Substitutions in a nanobody designed against an AlpA family phage regulatory protein

The target is an AlpA family phage regulatory protein from Betaproteobacteria: MTKTVHAPLKRIFLDLPAVAEVVALSESTVQELVRLGQFPLPRQTSGRRVGWLVREVEEWAESRPASTLPPPANTGAKKARRATTQPRA

The starting binder is a nanobody (VHH) of 120 residues: EVQLVESGGGVVQPGGSLRLSCAASGFTSSISVMYWYRQAAGIERELIASIAEGGNTKYVDSVKGRFTISRDNSENTMYLQMNSLRAEDTGLYYCAAVVFISSSDAERYWGQGTLVTVSS

The predicted pose of the binder on its target:
Amino acid sequence: MTKTVHAPLKRIFLDLPAVAEVVALSESTVQELVRLGQFPLPRQTSGRRVGWLVREVEEWAESRPASTLPPPANTGAKKARRATTQPRA
Amino acid sequence: EVQLVESGGGVVQPGGSLRLSCAASGFTSSISVMYWYRQAAGIERELIASIAEGGNTKYVDSVKGRFTISRDNSENTMYLQMNSLRAEDTGLYYCAAVVFISSSDAERYWGQGTLVTVSS
């Protein structure tokens, strides 16, 4: 039952620059997604400051639809196979 | 001087309706997202609906089909139309707003709350 994982220190909250880096988007793109309602809601961290809970960002990332675009034309052997989405857990 | 002021709360019978308003003032930038939260006695404050500047809305399952969030960006006012109210909807309803400031930072603001009581 009990896991024996010795967890390294993890970020729990990300500010705007950090969340943009983590999801591989620009800060302005993250801000736009928030304005469109297409990004996790930030949480209050202190006073009026906000941050994004890493777990919620990960859940958002996992829920993003698979691309319907064709494979990039500029690469040889771009494999448009199904990505493996079956983690052990 | 940034303010969010909720209004429209009151006492209503089950099955009734109320319309809440949240007037925002003092903001120098557009408000990216506005939210309604509610807090019943003994329970932590919960998000129930949100509306983005672009108009996209989200609701928690317990209010879908009964509540409608809307906003008027020109007046910086958000509304919550609550229909088919149930006793479980009783609570203090809060408005919140997120604004991106000119730096790469964001801030959240809260209103004071308006009380909704659904009782027979």
């Amino acid at each position: 039952m009990t896991k024996t994982v010795h967890a390294p220190l993890k970020r729990i909250f990300l500010d705007l620059p950090a969340v943009a880096e983590v999801v591989a988007l620009s800060e302005s793109t993250v801000q736009e997604l928030v304005r469109l309602g297409q990004f996790p809601l930030p949480r209050q961290t202190s006073g009026r400051r906000v941050g994004w809970l890493v777990r919620e960002v990960e859940e958002w990332a996992e829920s993003r639809p698979a691309s319907t675009l064709p494979p990039p034309a500029n690469t040889g052997a771009k494999k448009a196979r199904r990505a493996t989405t079956q983690p052990r857990a | 001087e940034v303010q969010l002021v909720e209004s429209g709360g009151g006492v209503v019978q089950p099955g009734g309706s109320l319309r809440l308003s949240c007037a925002a003032s003092g903001f120098t930038s557009s408000i990216s997202v506005m939210y309604w939260y509610r807090q019943a006695a003994g329970i932590e404050r919960e998000l129930i609906a949100s509306i983005a500047e672009g108009g996209n809305t989200k609701y928690v399952d317990s209010v879908k089909g009964r509540f409608t969030i809307s906003r008027d960006n020109s007046e910086n006012t958000m509304y919550l139309q609550m229909n088919s109210l149930r006793a479980e909807d009783t609570g203090l309803y809060y408005c919140a707003a997120v604004v991106f400031i000119s730096s790469s930072d964001a801030e959240r603001y809260w209103g004071q709350g308006t009380l909704v009581t659904v009782s027979s």

The site on the target includes Leu16, Pro17, Glu27, Gln31, Val34, Arg35 and Leu36 in helices, Gln44 and Val50 in strands, and Gly37, Phe39, Leu41, Pro42, Arg48 and Trp52 in loops. Numbering is sequential along each chain, with no antibody scheme applied. Every structure here is predicted, and every outcome is computed from those structures rather than measured. Each mutant is built on, and compared with, the best design so far, called the working design.

If Arg108Leu is applied to the binder's CDR3, binding is predicted to go up. The starting design cannot be placed reliably on the target, whereas the mutant settles with Leu108 grazing target Leu41, Pro42, Gln44 and Val50. With contacts so light, the benefit may come from removing a long, positive side chain near target Arg48. This mutant becomes the working design.

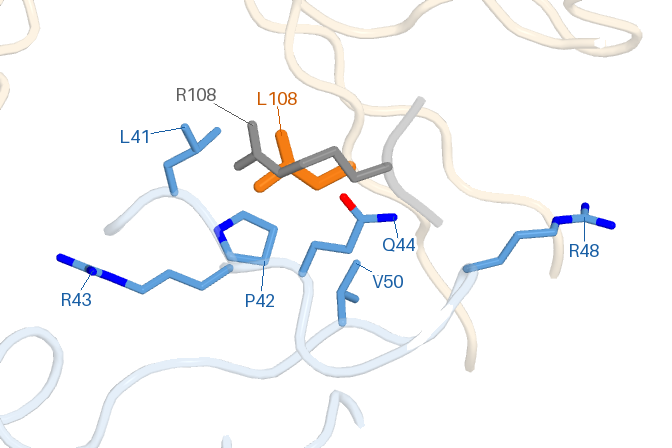
Arg108Leu, with the old side chain in gray, the new one in orange, and target residues including Leu41, Pro42, Gln44 and Val50 in blue. Dashes in these pictures mark polar contacts in a single prediction; the text follows the consensus of the predictions, so the two can differ.

In the event of Ser32Glu in CDR1, predicted affinity decreases. Ser32 lies against target Arg35 and hydrogen bonds to it, but with glutamate the model finds no dependable binding mode. An acid beside an arginine looks attractive on paper, yet there may be too little room for the longer side chain. Ser32 stays.

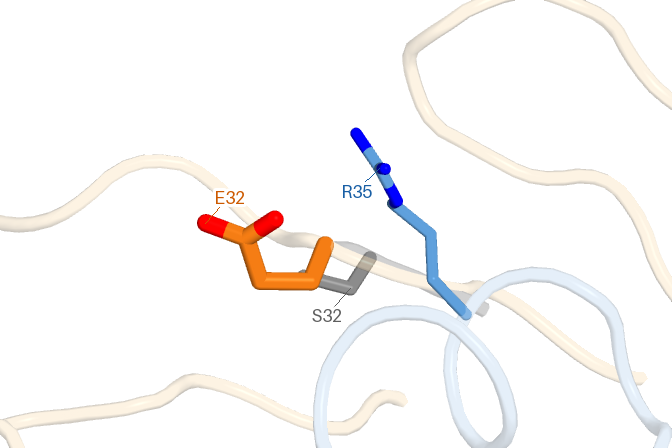
Ser32Glu beside target Arg35.

If the binder is given Tyr109His in CDR3, it is expected to bind about as well as before. Tyrosine only brushes target Arg48, while histidine rests against it. Binder Asn56 also gains contact with target Gly37, and binder Phe100 with target Trp52. The extra contacts bring no clear advantage, so Tyr109 is retained.

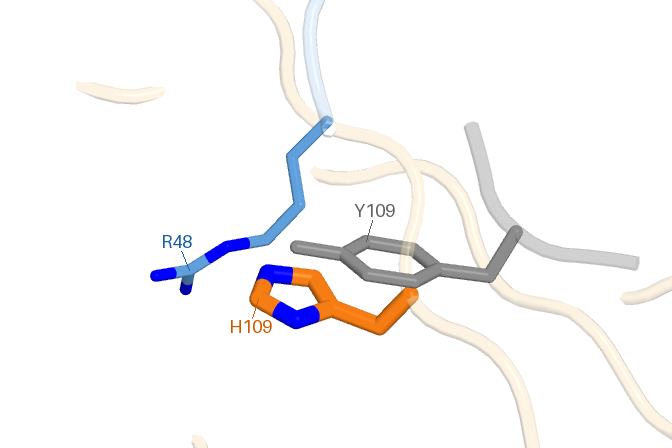
Tyr109His next to target Arg48.

Should the binder carry Leu108Gln, its computed affinity rises. Leucine's glancing contacts give way to a hydrogen bond between the backbones of Gln108 and target Arg48. Elsewhere, binder Tyr35 bonds to the backbone of target Pro42, binder Ser50 meets target Leu41, and binder Trp110 bonds to target Gln44. Since its own new bond uses the main chain, glutamine probably helps indirectly, letting the loop seat better on this partly polar surface. Gln108 is carried forward.

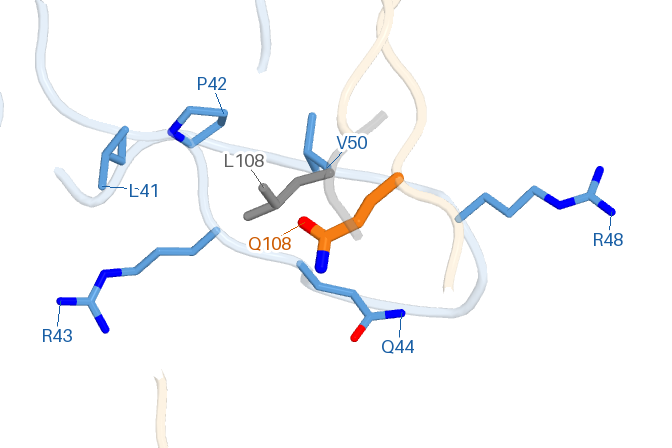
Leu108Gln among target Leu41, Pro42, Gln44, Arg48 and Val50.

Mutant Tyr109Gln behaves in the model as a severely compromised binder. In the current working design Tyr109 lies against target Arg48, and without it the complex is no longer predicted with confidence. Histidine is tolerated, albeit in the earlier background, which suggests that a flat ring against the arginine is what matters.

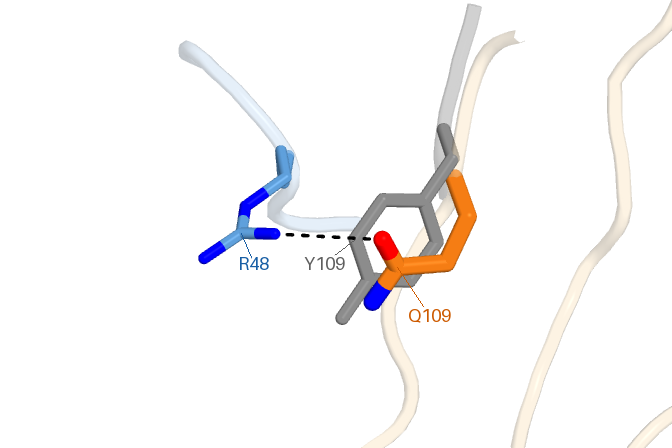
Tyr109Gln next to target Arg48.

The model's output for Ser104Met in CDR3 is impaired binding. At this stage serine only skims target Leu16, Pro17, Glu27 and Gln31. Methionine leans on Glu27, while binder Tyr35 loses its bond to the backbone of target Pro42. A greasy side chain is plausibly a poor partner for a carboxylate, and serine is kept.

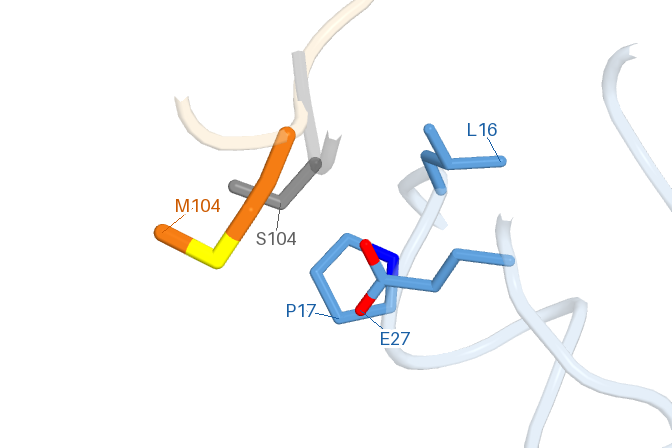
Ser104Met with target Leu16, Pro17 and Glu27.

If Val98Leu is applied to CDR3, modelled binding goes up. Valine contacts target Pro42, and leucine, one carbon longer, reaches target Val50 as well. Better filling of this hydrophobic patch appears to outweigh the loss of binder Tyr35's bond to target Pro42 and of binder Ser50's packing against target Leu41. Leu98 joins Gln108 in the working design.

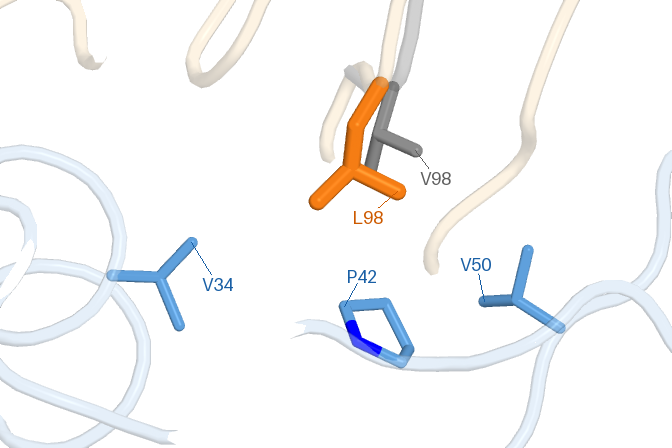
Val98Leu with target Val34, Pro42 and Val50.

In the event of Ala106Ser in CDR3, affinity is expected to decrease. Both residues make only faint contact with target Arg48 and Val50, and serine also grazes target Trp52. Nearby, binder Ser104 trades its hydrogen bond to target Glu27 for contact with target Pro17. The added hydroxyl may nudge the loop out of position, so Ala106 stays.

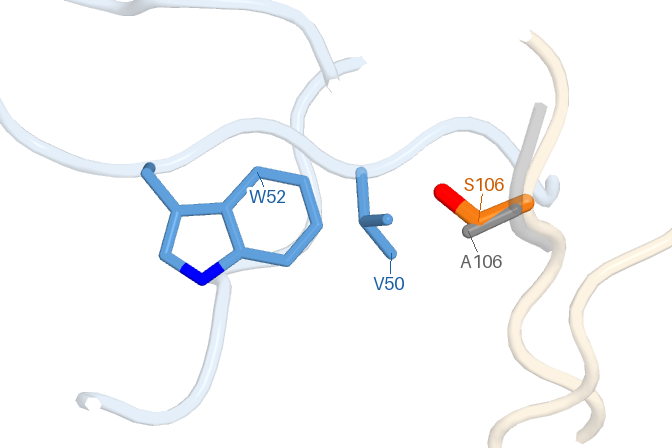
Ala106Ser near target Val50 and Trp52.

Given Phe100Trp in CDR3, the nanobody is predicted to bind worse. Phenylalanine nestles against target Leu16, Gln31 and Val34, and tryptophan keeps these while adding target Trp52. However, target Arg35 loses its hydrogen bond with binder Ser32 and its salt bridge with binder Glu53, and the backbone of binder Ser102 lets go of target Gln31. The larger ring seems to gain its contact by displacing the polar ones around it.

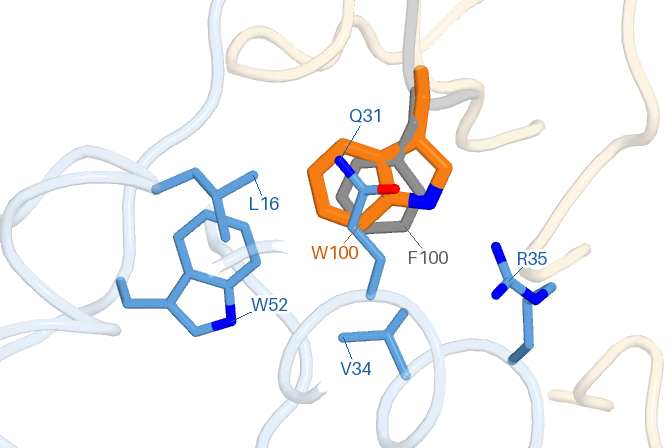
Phe100Trp among target Leu16, Gln31, Val34, Arg35 and Trp52.

Should the binder carry Ser50Arg in CDR2, its predicted affinity falls steeply. Serine is only just within reach of target Leu41. Arginine presses against it, and binder Asn56 loses its hydrogen bond to the backbone of target Gly37. These modest changes hardly explain so large a drop, though confining a bulky, charged group beside a leucine is a plausible cost.

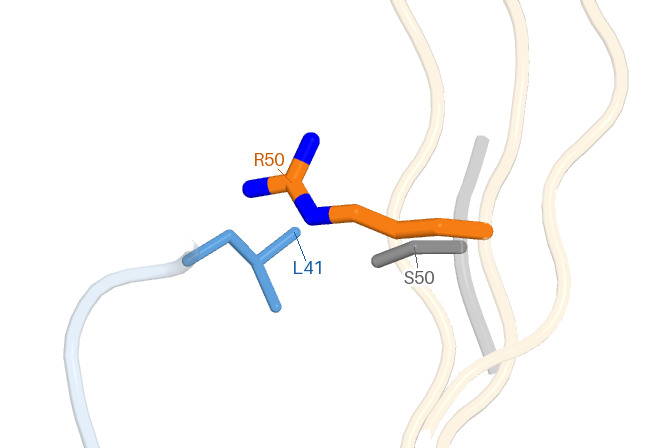
Ser50Arg beside target Leu41.

Mutant Ser32Trp is modelled as a far weaker binder. Serine's hydrogen bond to target Arg35 is replaced by packing against target Gln31, Val34 and Arg35. Binder Asn56 gains a bond to the backbone of target Leu36, and binder Ser104 meets target Pro17. Against that, binder Glu53 stops packing against target Arg35, binder Phe100 leaves target Val34, and binder Ser102 loses its backbone bond to target Gln31. As with glutamate, the likely trouble is size, with the indole intruding on surface that other binder residues use.

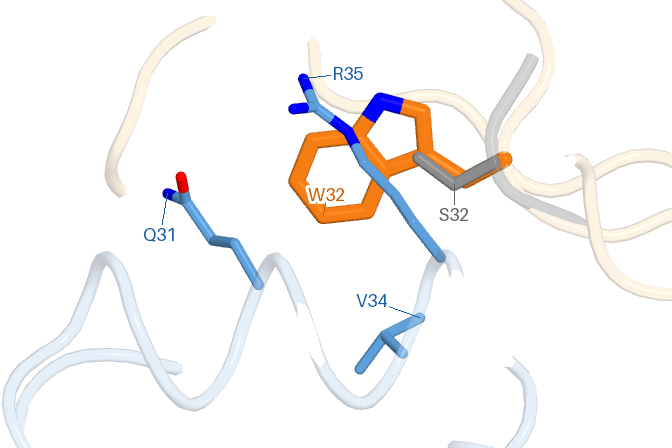
Ser32Trp with target Gln31, Val34 and Arg35.

For Phe100Ala, the model reports greatly impaired binding. A methyl group cannot span target Leu16, Gln31 and Val34 as the ring does, and no reliable docked arrangement remains. This points to Phe100 as an anchor of the interface.

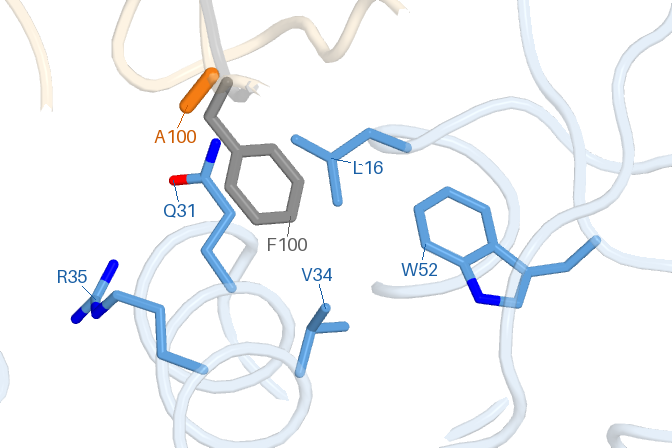
Phe100Ala among target Leu16, Gln31, Val34, Arg35 and Trp52.

If Phe100Leu is applied, computed binding goes down sharply. Leucine still meets target Gln31 and Val34 but misses Leu16. Hydrogen bonds also disappear between binder Ser32 and target Arg35, the binder Ser103 backbone and target Gln31, and binder Ser104 and target Glu27. Being hydrophobic is apparently not enough without the reach and flat shape of the phenyl ring.

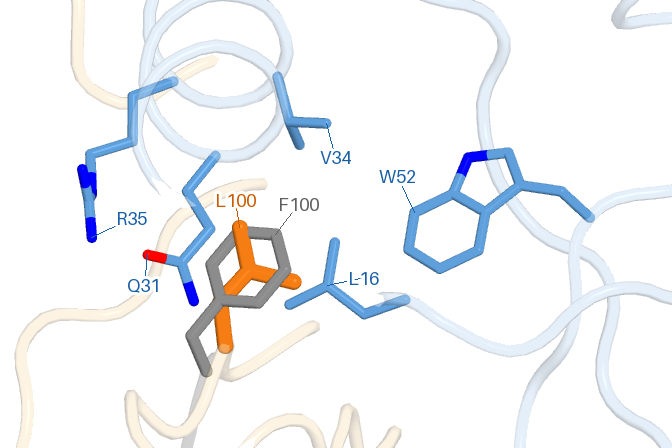
Phe100Leu with target Leu16, Gln31, Val34, Arg35 and Trp52.

In the event of Ser104Val, modelled affinity decreases. In the present working design Ser104 hydrogen bonds to target Glu27. Valine's side chain has no donor and merely skirts target Leu16, Pro17 and Glu27. Together with methionine, this suggests that a nonpolar residue suits the spot poorly, despite the leucine and proline nearby.

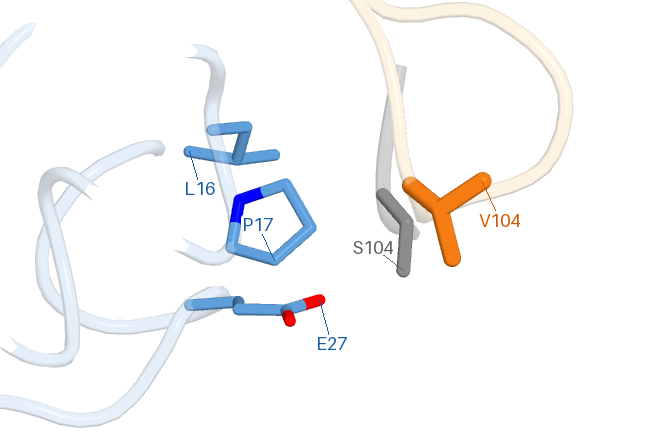
Ser104Val near target Leu16, Pro17 and Glu27.

If the binder is given Ser32Gly, it is predicted to bind much the same. Glycine gives up the hydrogen bond to target Arg35 and makes only slight contact with it and with target Val34. Binder Phe100 picks up contact with Arg35, while binder Asn56 loses its bond to target Gly37. Smallness therefore seems to count for more at position 32 than the hydroxyl does. With no gain, the working design keeps serine.

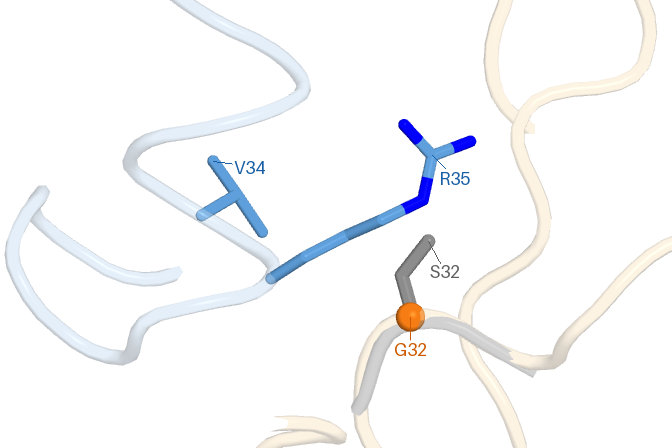
Ser32Gly beside target Val34 and Arg35.

Should the binder carry Ser104Arg, its affinity is expected to hold roughly steady. Arginine replaces the hydrogen bond to target Glu27 with a salt bridge and lies along target Pro17, so a long side chain can apparently fit if it complements the acid. Binder Asn56 again loses its bond to target Gly37 without a net penalty, which argues against that loss alone explaining Ser50Arg. Ser104 remains in place.

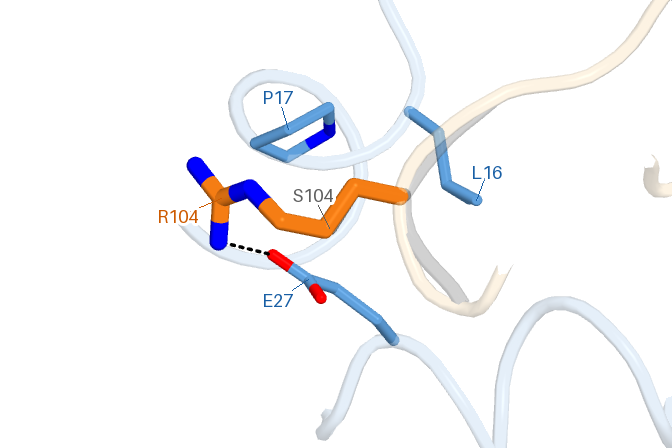
Ser104Arg with target Leu16, Pro17 and Glu27.

Mutant Phe100Thr behaves as a badly compromised binder in the prediction. Threonine retains contact with target Gln31 but reaches neither Leu16 nor Val34. The bonds from binder Ser32 to target Arg35 and from the binder Ser103 backbone to target Gln31 go too. A short, polar side chain presumably leaves the hydrophobic patch unfilled and the loop poorly supported.

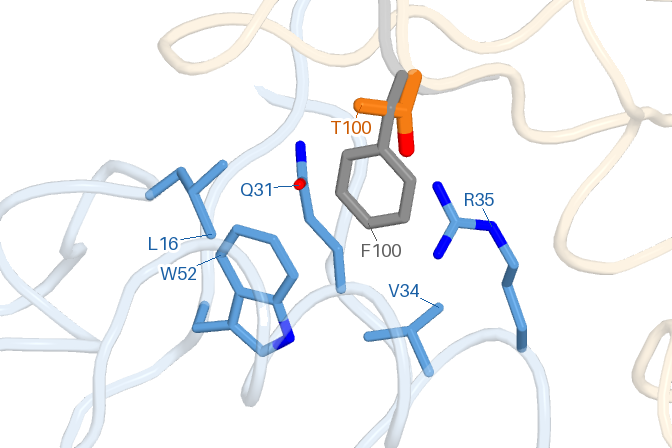
Phe100Thr among target Leu16, Gln31, Val34, Arg35 and Trp52.

The model's output for Ser104Asn is weaker binding. Like serine, asparagine hydrogen bonds to target Glu27, and binder Phe100 gains contact with target Trp52. However, the backbones of binder Ser102 and Ser103 both lose their bonds to target Gln31. Satisfying Glu27 seems insufficient if the neighbouring stretch of CDR3 is disturbed.

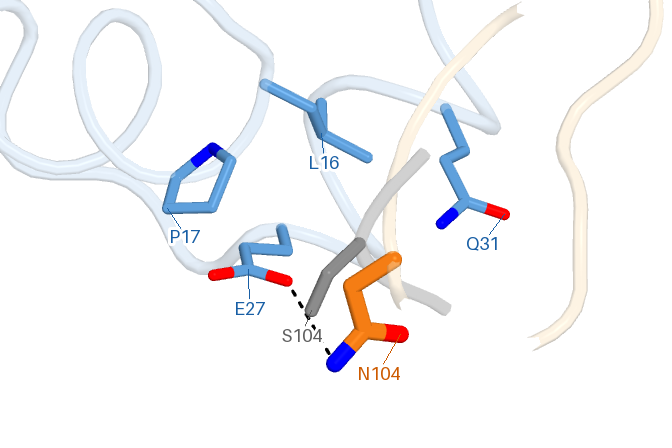
Ser104Asn with target Leu16, Pro17, Glu27 and Gln31.

The best design overall carries Val98Leu and Arg108Gln relative to the start. It is predicted to bind far better than the starting nanobody, with moderate confidence in the modelled interface. Its sequence is: EVQLVESGGGVVQPGGSLRLSCAASGFTSSISVMYWYRQAAGIERELIASIAEGGNTKYVDSVKGRFTISRDNSENTMYLQMNSLRAEDTGLYYCAALVFISSSDAEQYWGQGTLVTVSS

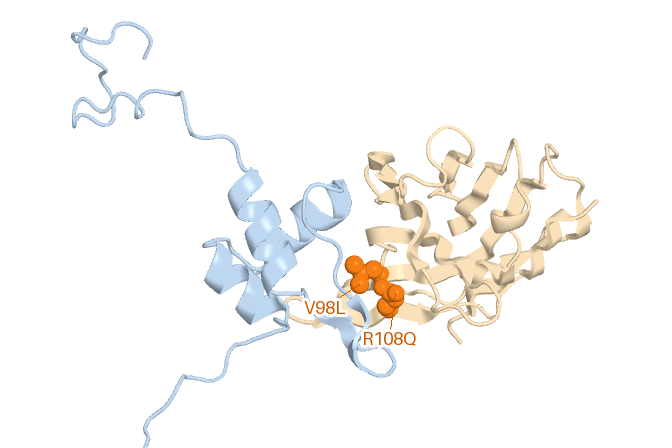
The whole final complex, with the target in pale blue, the binder in pale orange, and the side chains from Val98Leu and Arg108Gln as orange spheres.

For this target, the predictions favor a hydrophobic center made of closely fitting side chains. Binder position 100 wants phenylalanine against target Leu16, Gln31 and Val34, with tryptophan worse and every smaller residue tried far worse. Leucine is preferred to valine at binder position 98, where it spans target Pro42 and Val50. Near target Arg48, the preference is for glutamine over leucine or arginine at binder position 108, and for a ring at 109.

Around that center, the predictions favor a small residue at binder position 32 beside target Arg35, and serine or arginine at 104 facing target Glu27, with the backbones of binder Ser102 and Ser103 still bonded to target Gln31. In the final model, binder Glu53 and Gly54 also hold target Arg35, binder Val33 and Tyr35 cover target Leu41, and binder Trp110 meets target Gln44, although none of these positions is varied here. The things to avoid are bulk at binder position 32, arginine at 50, serine in place of Ala106, and nonpolar residues or asparagine at 104. Be wary, too, of any side chain that adds contacts of its own while costing its neighbours theirs.